The binder covered a patch of biotin carboxylase from Micrococcales made mostly of loops, with short stretches of strand alongside. The patch offered aromatic and proline rings to lean against, plus polar side chains and backbone for hydrogen bonds.

Target sequence: MSISQDDVHFTGHAIECRINAEDPSHNFFPSPGTIRSLDWPSGEGIRVDTGVEAGSVVSPYYDSLLAKLAVHAADRDAAIAATLAALEATHIEGVKTTVPVHLALLARPEFAEVSHHSKFIETAADLMGAK

Starting binder, a 94-residue minibinder: GRELDRLLRLVREARTVNAYKELFKAIARSLDDGEITPDEVVRIMKAMYEVAKDASAARRENAFLAIDSMAVVFDDAGKDDYARELEKLADALQ

This is the structural model for those sequences.
Amino acid sequence: MSISQDDVHFTGHAIECRINAEDPSHNFFPSPGTIRSLDWPSGEGIRVDTGVEAGSVVSPYYDSLLAKLAVHAADRDAAIAATLAALEATHIEGVKTTVPVHLALLARPEFAEVSHHSKFIETAADLMGAK
Amino acid sequence: GRELDRLLRLVREARTVNAYKELFKAIARSLDDGEITPDEVVRIMKAMYEVAKDASAARRENAFLAIDSMAVVFDDAGKDDYARELEKLADALQ
Repeated sequence: MSISQDDVHFTGHAIECRINAEDPSHNFFPSPGTIRSLDWPSGEGIRVDTGVEAGSVVSPYYDSLLAKLAVHAADRDAAIAATLAALEATHIEGVKTTVPVHLALLARPEFAEVSHHSKFIETAADLMGAK
Repeated sequence: GRELDRLLRLVREARTVNAYKELFKAIARSLDDGEITPDEVVRIMKAMYEVAKDASAARRENAFLAIDSMAVVFDDAGKDDYARELEKLADALQ
């Protein structure tokens, strides 16, 4: 078996979600405070790049990024399903986050029909965040 | 001082949701940097309430969110009296 970076990139699909400490139901206002509890997903193909843990204090005025969740799978449909499962396993208490926005976005049939993933998240947030 | 006066001017000028978010961040930063006191934050939030109370529904909502967000900042810092005062102020905007 031969493994290269090109083989990994071209033989599968990856979805990246930026998880921010913001309240989607209140115009994405910053959601500062102390993270009371925090469980990131884990498993094959799952990567979480984060600088926070339970007990971390989220600033009201600095960058609200809590984590980047990246999920890689054999194809796009598998990546979508695995990312939905990973987001459902993500538990964050103490601050509001954009996790529900990603869940709603990835569950939409329109997203399943699109072959790229970064800009679509911003659009779904607009549709959801007003309320 | 000078920072208090600047923030009070921004309260009078803010209209959009983005302006209110940036104003909240500026107030929170100035508090954390020691440029303004908790009492001065309450003064700024009362001014924000006064400007918004008879304004459009959208402006009242933005002011509510900024004031309530600052109440959370005070609550997390253990400043319960300040947090409670701001919660009452925000509630008055509906």

All structures and binding outcomes here were computed, and none was measured. At the start, the binder's helix 2 ran from target Asn27 past Phe29 and Pro30 to Pro60 and Tyr61, while its helix 4 reached from target His26 to Thr34. Each design was compared with the parent sequence, meaning the best one up to that point. Mutations always refer to the binder.

## Design 1: Leu65→Thr

Here is the predicted call for Leu65→Thr: binding was flat, so the parent stayed. On helix 4, leucine had rested against target His26, Asn27 and Phe29. The shorter threonine kept both rings and gave up Asn27, which suggests that this last contact contributed little.

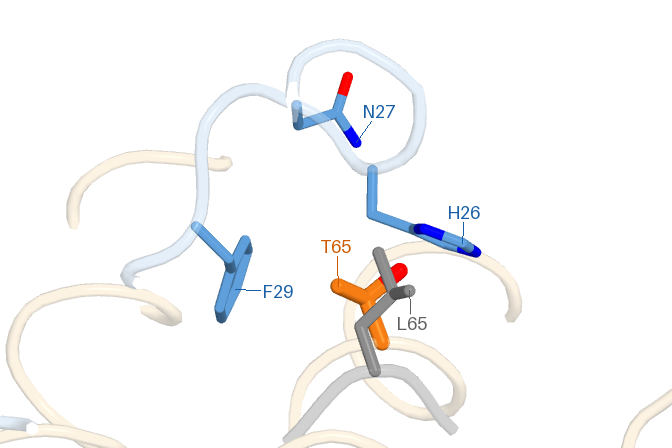
Leu65→Thr beside target His26, Asn27 and Phe29, with the old side chain gray, the new one orange and target residues blue. The close-ups each come from a single predicted structure, whose polar contacts are dashed; a bond that most other predictions lack is treated as absent in the text.

## Design 2: Lys21→Glu/Lys25→Met

My guess from the model is that Lys21→Glu/Lys25→Met weakened binding severely. Both lysines sat on helix 2. Lys21 had hydrogen-bonded to the backbone of target Asn27 and leaned on Phe29, while Lys25 had lain against Pro30 and Tyr61. The variant could not be placed reliably. Glutamate cannot donate a hydrogen bond as lysine does, a plausible cause, though Met25 may share the blame.

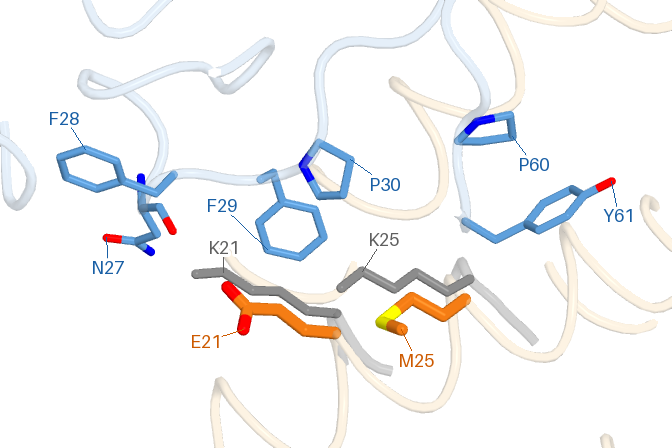
Lys21→Glu/Lys25→Met laid onto the earlier pose, near target Asn27, Phe29, Pro30 and Tyr61.

## Design 3: Tyr20→Arg

With Tyr20→Arg in place, the modelled binder appeared to fall far short of the parent. The helix 2 tyrosine had only grazed target Phe29, and the arginine version had no dependable binding position. Such a light contact hardly explains the loss. Perhaps a charge fitted poorly there, or the tyrosine supported the binder's fold.

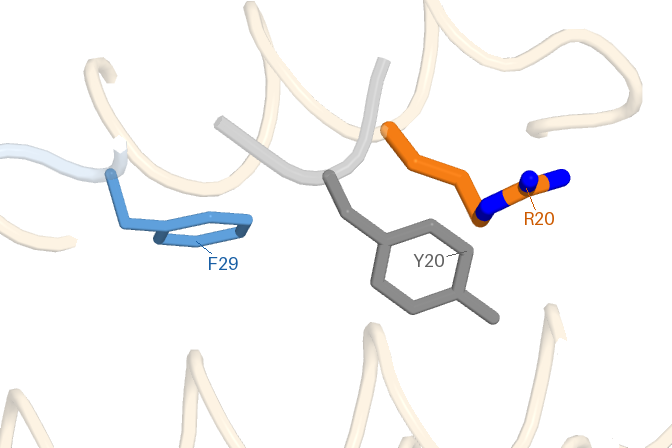
Tyr20→Arg laid onto the earlier pose, beside target Phe29.

## Design 4: Glu61→Phe/Leu65→Val

Status of Glu61→Phe/Leu65→Val: predicted affinity improved, and this became the parent sequence. On helix 4, Glu61 had brushed target Asn27, and Phe61 lightly touched both Ser25 and Asn27. Val65 kept His26 and Phe29 but lost Asn27, as threonine had.

Elsewhere, binder Lys21 gained contact with target Phe28, and binder Asn62 formed a hydrogen bond to Asn27. The pair may have let the loop settle more snugly, but neither mutation was tested alone.

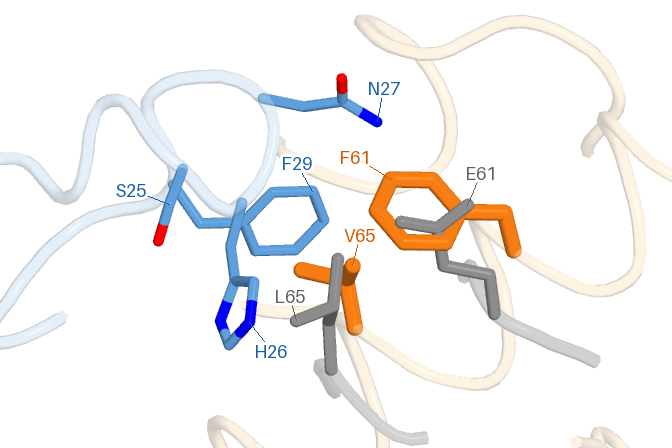
Glu61→Phe/Leu65→Val beside target Ser25, His26, Asn27 and Phe29.

## Design 5: Phe24→Tyr/Asp32→His

Phe24→Tyr/Asp32→His may have made the binder far less potent than the parent, going by the prediction. Yet both helix 2 positions kept their partners. Tyr24 still met target Phe29, Pro30 and Pro60, and His32 still touched and hydrogen-bonded to Tyr61. Binder Asp76 did lose its contact with target Gly33. An added hydroxyl among nonpolar rings could be costly, but the contacts left the size of the drop unexplained.

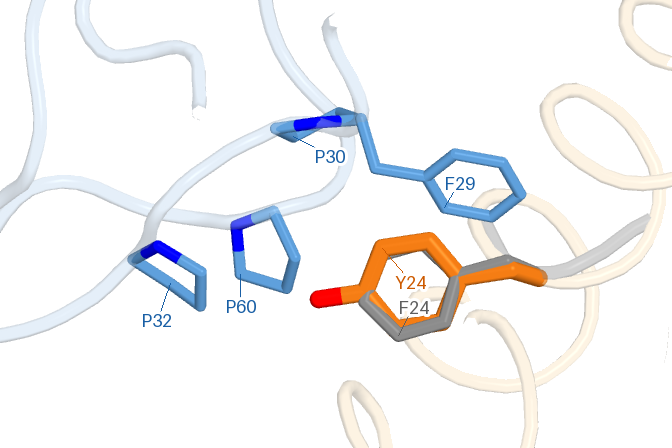
Phe24→Tyr among target Phe29, Pro30, Pro32 and Pro60.

## Design 6: Arg29→Ala/Phe61→Trp

Compared with the parent, the binder carrying Arg29→Ala/Phe61→Trp showed a large loss of predicted affinity. Arg29 on helix 2 had lain against target Tyr61, and binder Phe61 had skimmed Ser25 and Asn27. No trustworthy complex emerged. Alanine may have been too short to cover the tyrosine, or tryptophan too bulky beside the loop.

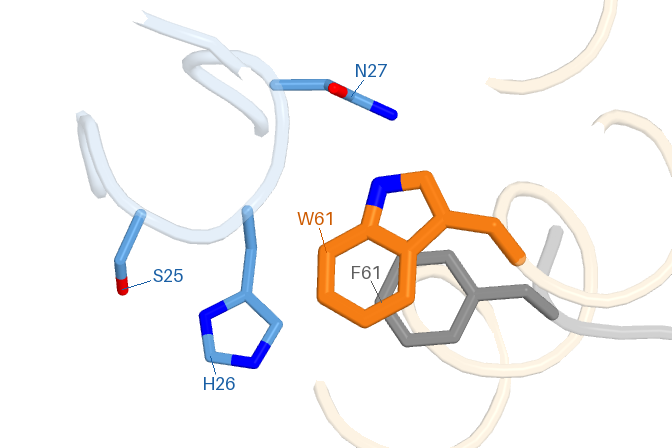
Phe61→Trp near target Ser25, His26 and Asn27.

## Design 7: Tyr20→Ile/Phe61→Lys

For Tyr20→Ile/Phe61→Lys, the computed call was that binding went down. Ile20 actually made firmer contact with target Phe29 than tyrosine had, and Lys61 kept the faint contacts with Ser25 and Asn27. However, binder Lys21 lost target Phe28. The aromatic side chains may have helped seat the helices, although either swap could have been responsible.

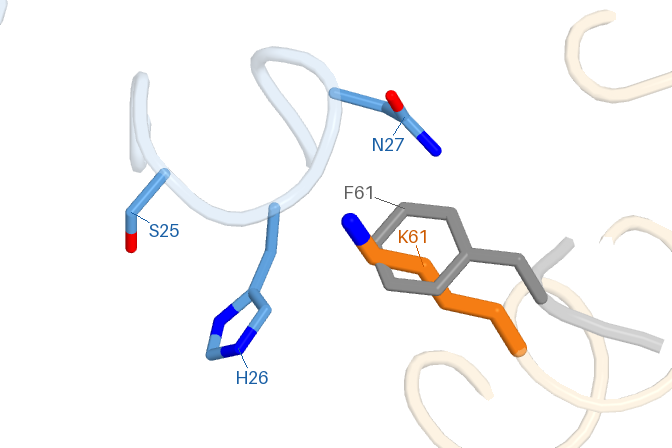
Phe61→Lys near target Ser25, His26 and Asn27.

## Design 8: Ser69→Leu

My reading of the model is that Ser69→Leu strengthened binding, and it joined Phe61 and Val65 in the parent sequence. The small helix 4 serine had scarcely reached target Phe29, whereas leucine pressed against both Phe29 and Pro32. It probably filled a nonpolar gap between those rings.

Neighbouring contacts shifted too. Binder Tyr20 settled onto target Phe29, binder Phe24 and Ala66 eased away from it, and Lys21 lost Phe28. The design came out ahead despite those losses.

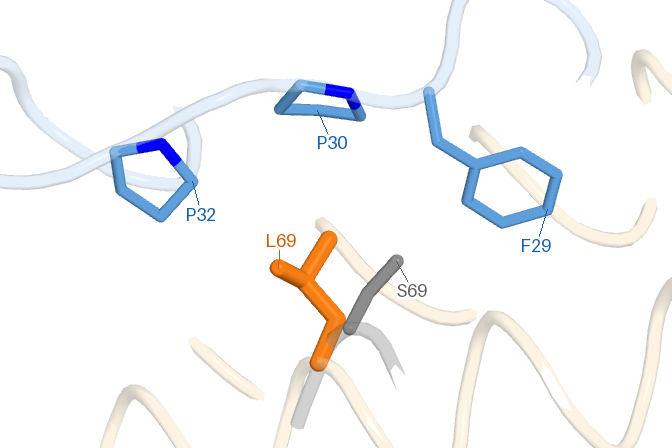
Ser69→Leu beside target Phe29, Pro30 and Pro32.

## Design 9: Phe24→Thr/Leu69→Met

With Phe24→Thr/Leu69→Met, the binder appeared to underperform the parent in the prediction. Phe24 had spanned target Pro30 and Pro60, but threonine merely brushed Phe29. Met69 kept Pro32 and traded Phe29 for Pro30. Binder Tyr20 also lost target Phe29, while Lys21 regained Phe28. Thinner coverage of the rings is a reasonable explanation, with both mutations possibly involved.

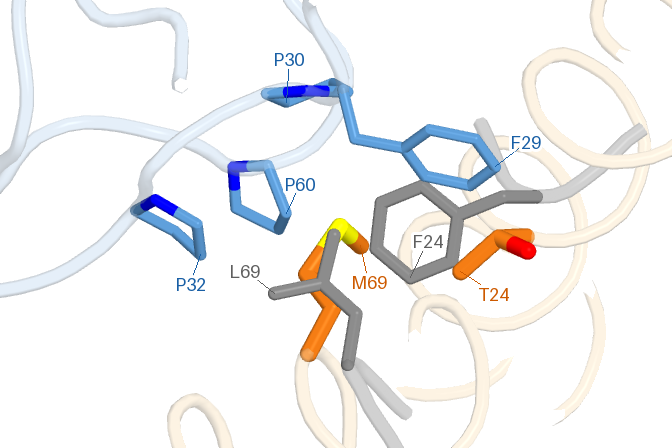
Phe24→Thr/Leu69→Met beside target Phe29, Pro30, Pro32 and Pro60.

## Design 10: Arg29→Pro/Ala66→Asp

The status of Arg29→Pro/Ala66→Asp was a sharply diminished predicted affinity. Arg29 had covered target Tyr61, and Ala66 on helix 4 had sat just within reach of target Phe29. The model found no convincing placement for the variant. Both changes were chemically risky, since proline disrupts helices and aspartate would bring a charge close to a nonpolar ring.

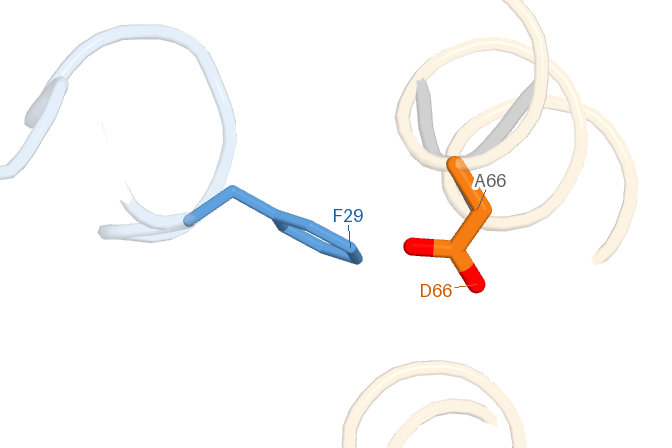
Ala66→Asp laid onto the earlier pose, near target Phe29.

## Design 11: Val17→Thr/Val72→Thr

Val17→Thr/Val72→Thr may have left the binder about as potent as the parent in the model, and it was not kept. Position 17 on helix 2 touched target Asn27 with either side chain, and position 72 on helix 4 had no lasting target contact with either. Binder Phe61 moved closer to target Asn27, perhaps offsetting the loss of Tyr20's contact with Phe29 and Lys21's hydrogen bond to Asn27.

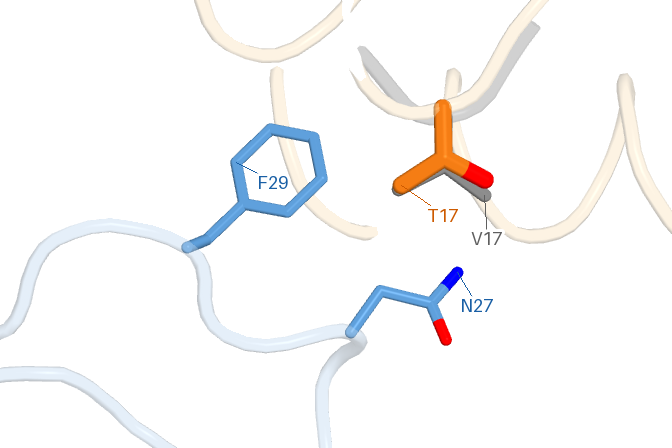
Val17→Thr beside target Asn27 and Phe29.

## Design 12: Lys21→Arg/Phe24→Asp

Relative to the parent, Lys21→Arg/Phe24→Asp brought a steep loss of computed affinity. Lys21 had bonded to the backbone of target Asn27 and rested on Phe29, and Phe24 had covered Pro30 and Pro60. The variant's position was too uncertain to read contacts from. Arginine preserves the positive charge, so I suspect the aspartate facing two prolines, though it was not tested separately.

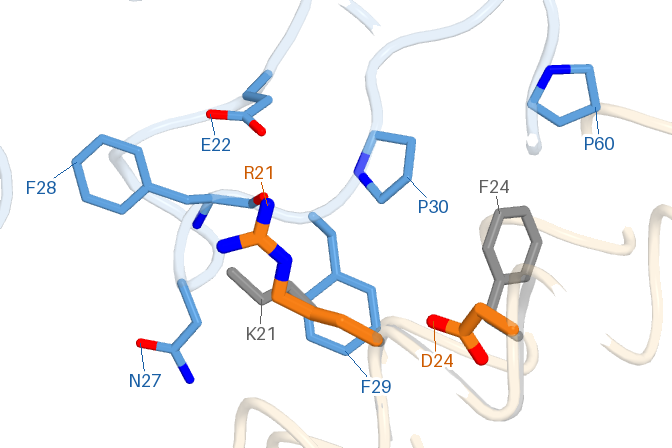
Lys21→Arg/Phe24→Asp laid onto the earlier pose, near target Asn27, Phe29, Pro30 and Pro60.

## Design 13: Asp76→Met/Ala77→Lys

The predicted call for Asp76→Met/Ala77→Lys was that binding went up, and both entered the parent sequence. On helix 4, Asp76 had by now only a faint contact with target Gly33. Methionine lay against both Pro32 and Gly33, a surface that should suit a flexible nonpolar chain. Binder Lys21 also regained target Phe28, and Ala28 gained Tyr61.

Position 77 made no consistent target contact before or after. That makes Met76 the likelier contributor, but an indirect effect of Lys77 cannot be excluded.

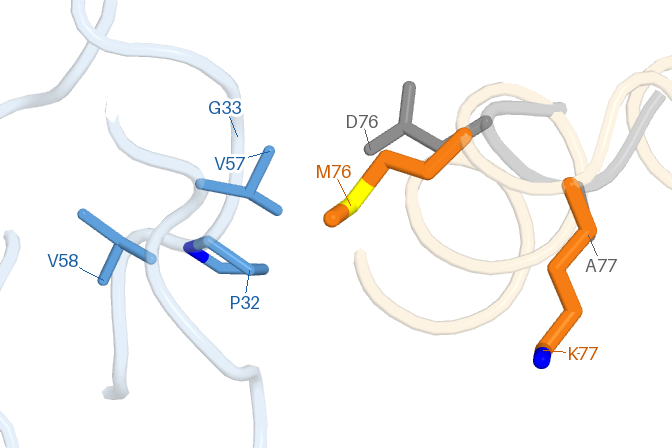
Asp76→Met/Ala77→Lys near target Pro32, Gly33, Val57 and Val58.

## Design 14: Val17→Thr/Ser56→Pro

My guess from the prediction is that Val17→Thr/Ser56→Pro left binding essentially unchanged, so the parent stood. Thr17 kept valine's contact with target Asn27, and position 56, in a binder loop, stayed off the interface. Binder Phe61 gained target Asn27 and Asn62 gained Phe29, while Lys21 lost a hydrogen bond to the Phe28 backbone. These shifts may have cancelled out.

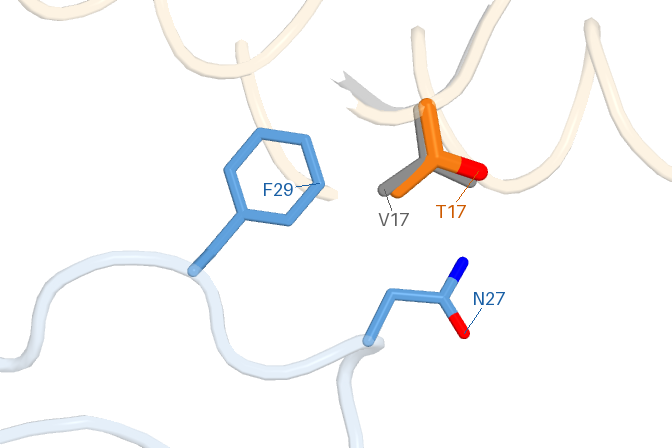
Val17→Thr close to target Asn27 and Phe29.

## Design 15: Val17→Thr

With Val17→Thr alone, the modelled binder appeared to match the parent, which was retained. Threonine again touched target Asn27, and binder Phe61 again moved against that residue. Valine and threonine have nearly the same shape, and the hydroxyl seemingly added little. The result also implies that Pro56 had been roughly neutral.

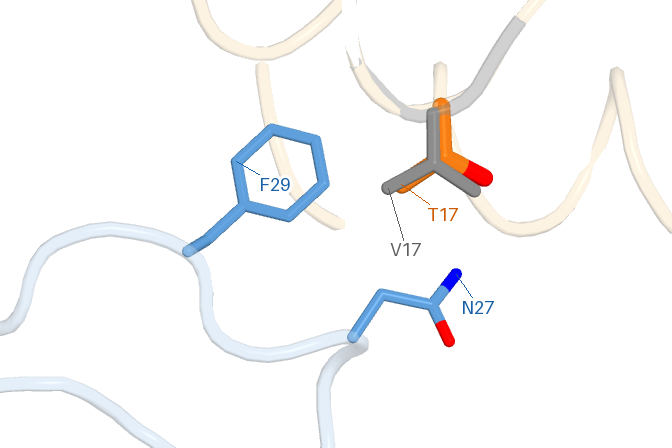
Val17→Thr with target Asn27 and Phe29 nearby.

## Design 16: Met70→Gln/Lys88→Arg

Status of Met70→Gln/Lys88→Arg: predicted affinity fell far below the parent's. Neither position 70 on helix 4 nor position 88 on helix 5 held a target contact before or after, yet the binder adopted a different pose. Direct contacts do not explain this. One possibility is that the polar glutamine disturbed packing within the binder.

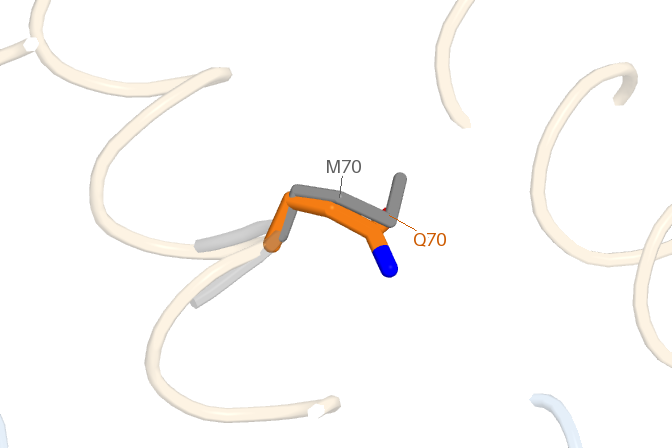
Met70→Gln with the old binder laid onto the new pose, and no target residue close enough to draw.

## What this target wants

The best overall was design 13, carrying Glu61→Phe/Leu65→Val/Ser69→Leu/Asp76→Met/Ala77→Lys. It was predicted to bind far better than the starting binder, with a confidently modelled interface.

Final sequence: GRELDRLLRLVREARTVNAYKELFKAIARSLDDGEITPDEVVRIMKAMYEVAKDASAARRFNAFVAIDLMAVVFDMKGKDDYARELEKLADALQ

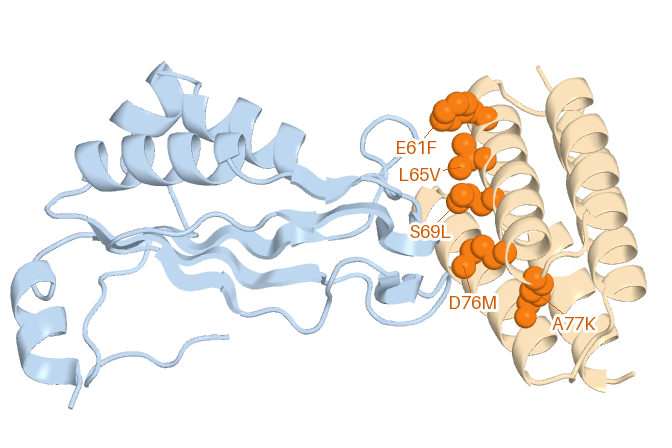
The whole final complex, with the target pale blue, the binder pale orange and side chains that differ from the start as orange spheres.

On helix 4, the predictions favored nonpolar cover for the target's loop. That meant Phe61 and Val65 at target His26, Val65 and Leu69 at Phe29, Val73 at Pro60, and Met76 at Pro32 and Gly33. Only Leu69 showed its benefit as a single mutation. The polar Asn62 added a hydrogen bond to target Asn27.

On helix 2, they favored keeping the original side chains. Tyr20 met target Phe29, Phe24 bridged Pro30 and Pro60, and Lys21 hydrogen-bonded to the backbone of Asn27 and Phe28. Lys25, Ala28, Arg29 and Asp32 surrounded target Tyr61, with Asp32 supplying a hydrogen bond. Threonine was tolerated at binder positions 17, 65 and 72, without a predicted gain.

The predictions argued against new charges facing the target's rings, proline within helix 2, and assuming that positions outside the interface are free to change. Every design that replaced binder Tyr20, Lys21, Phe24 or Arg29 was predicted to bind worse, although only Tyr20 was changed on its own.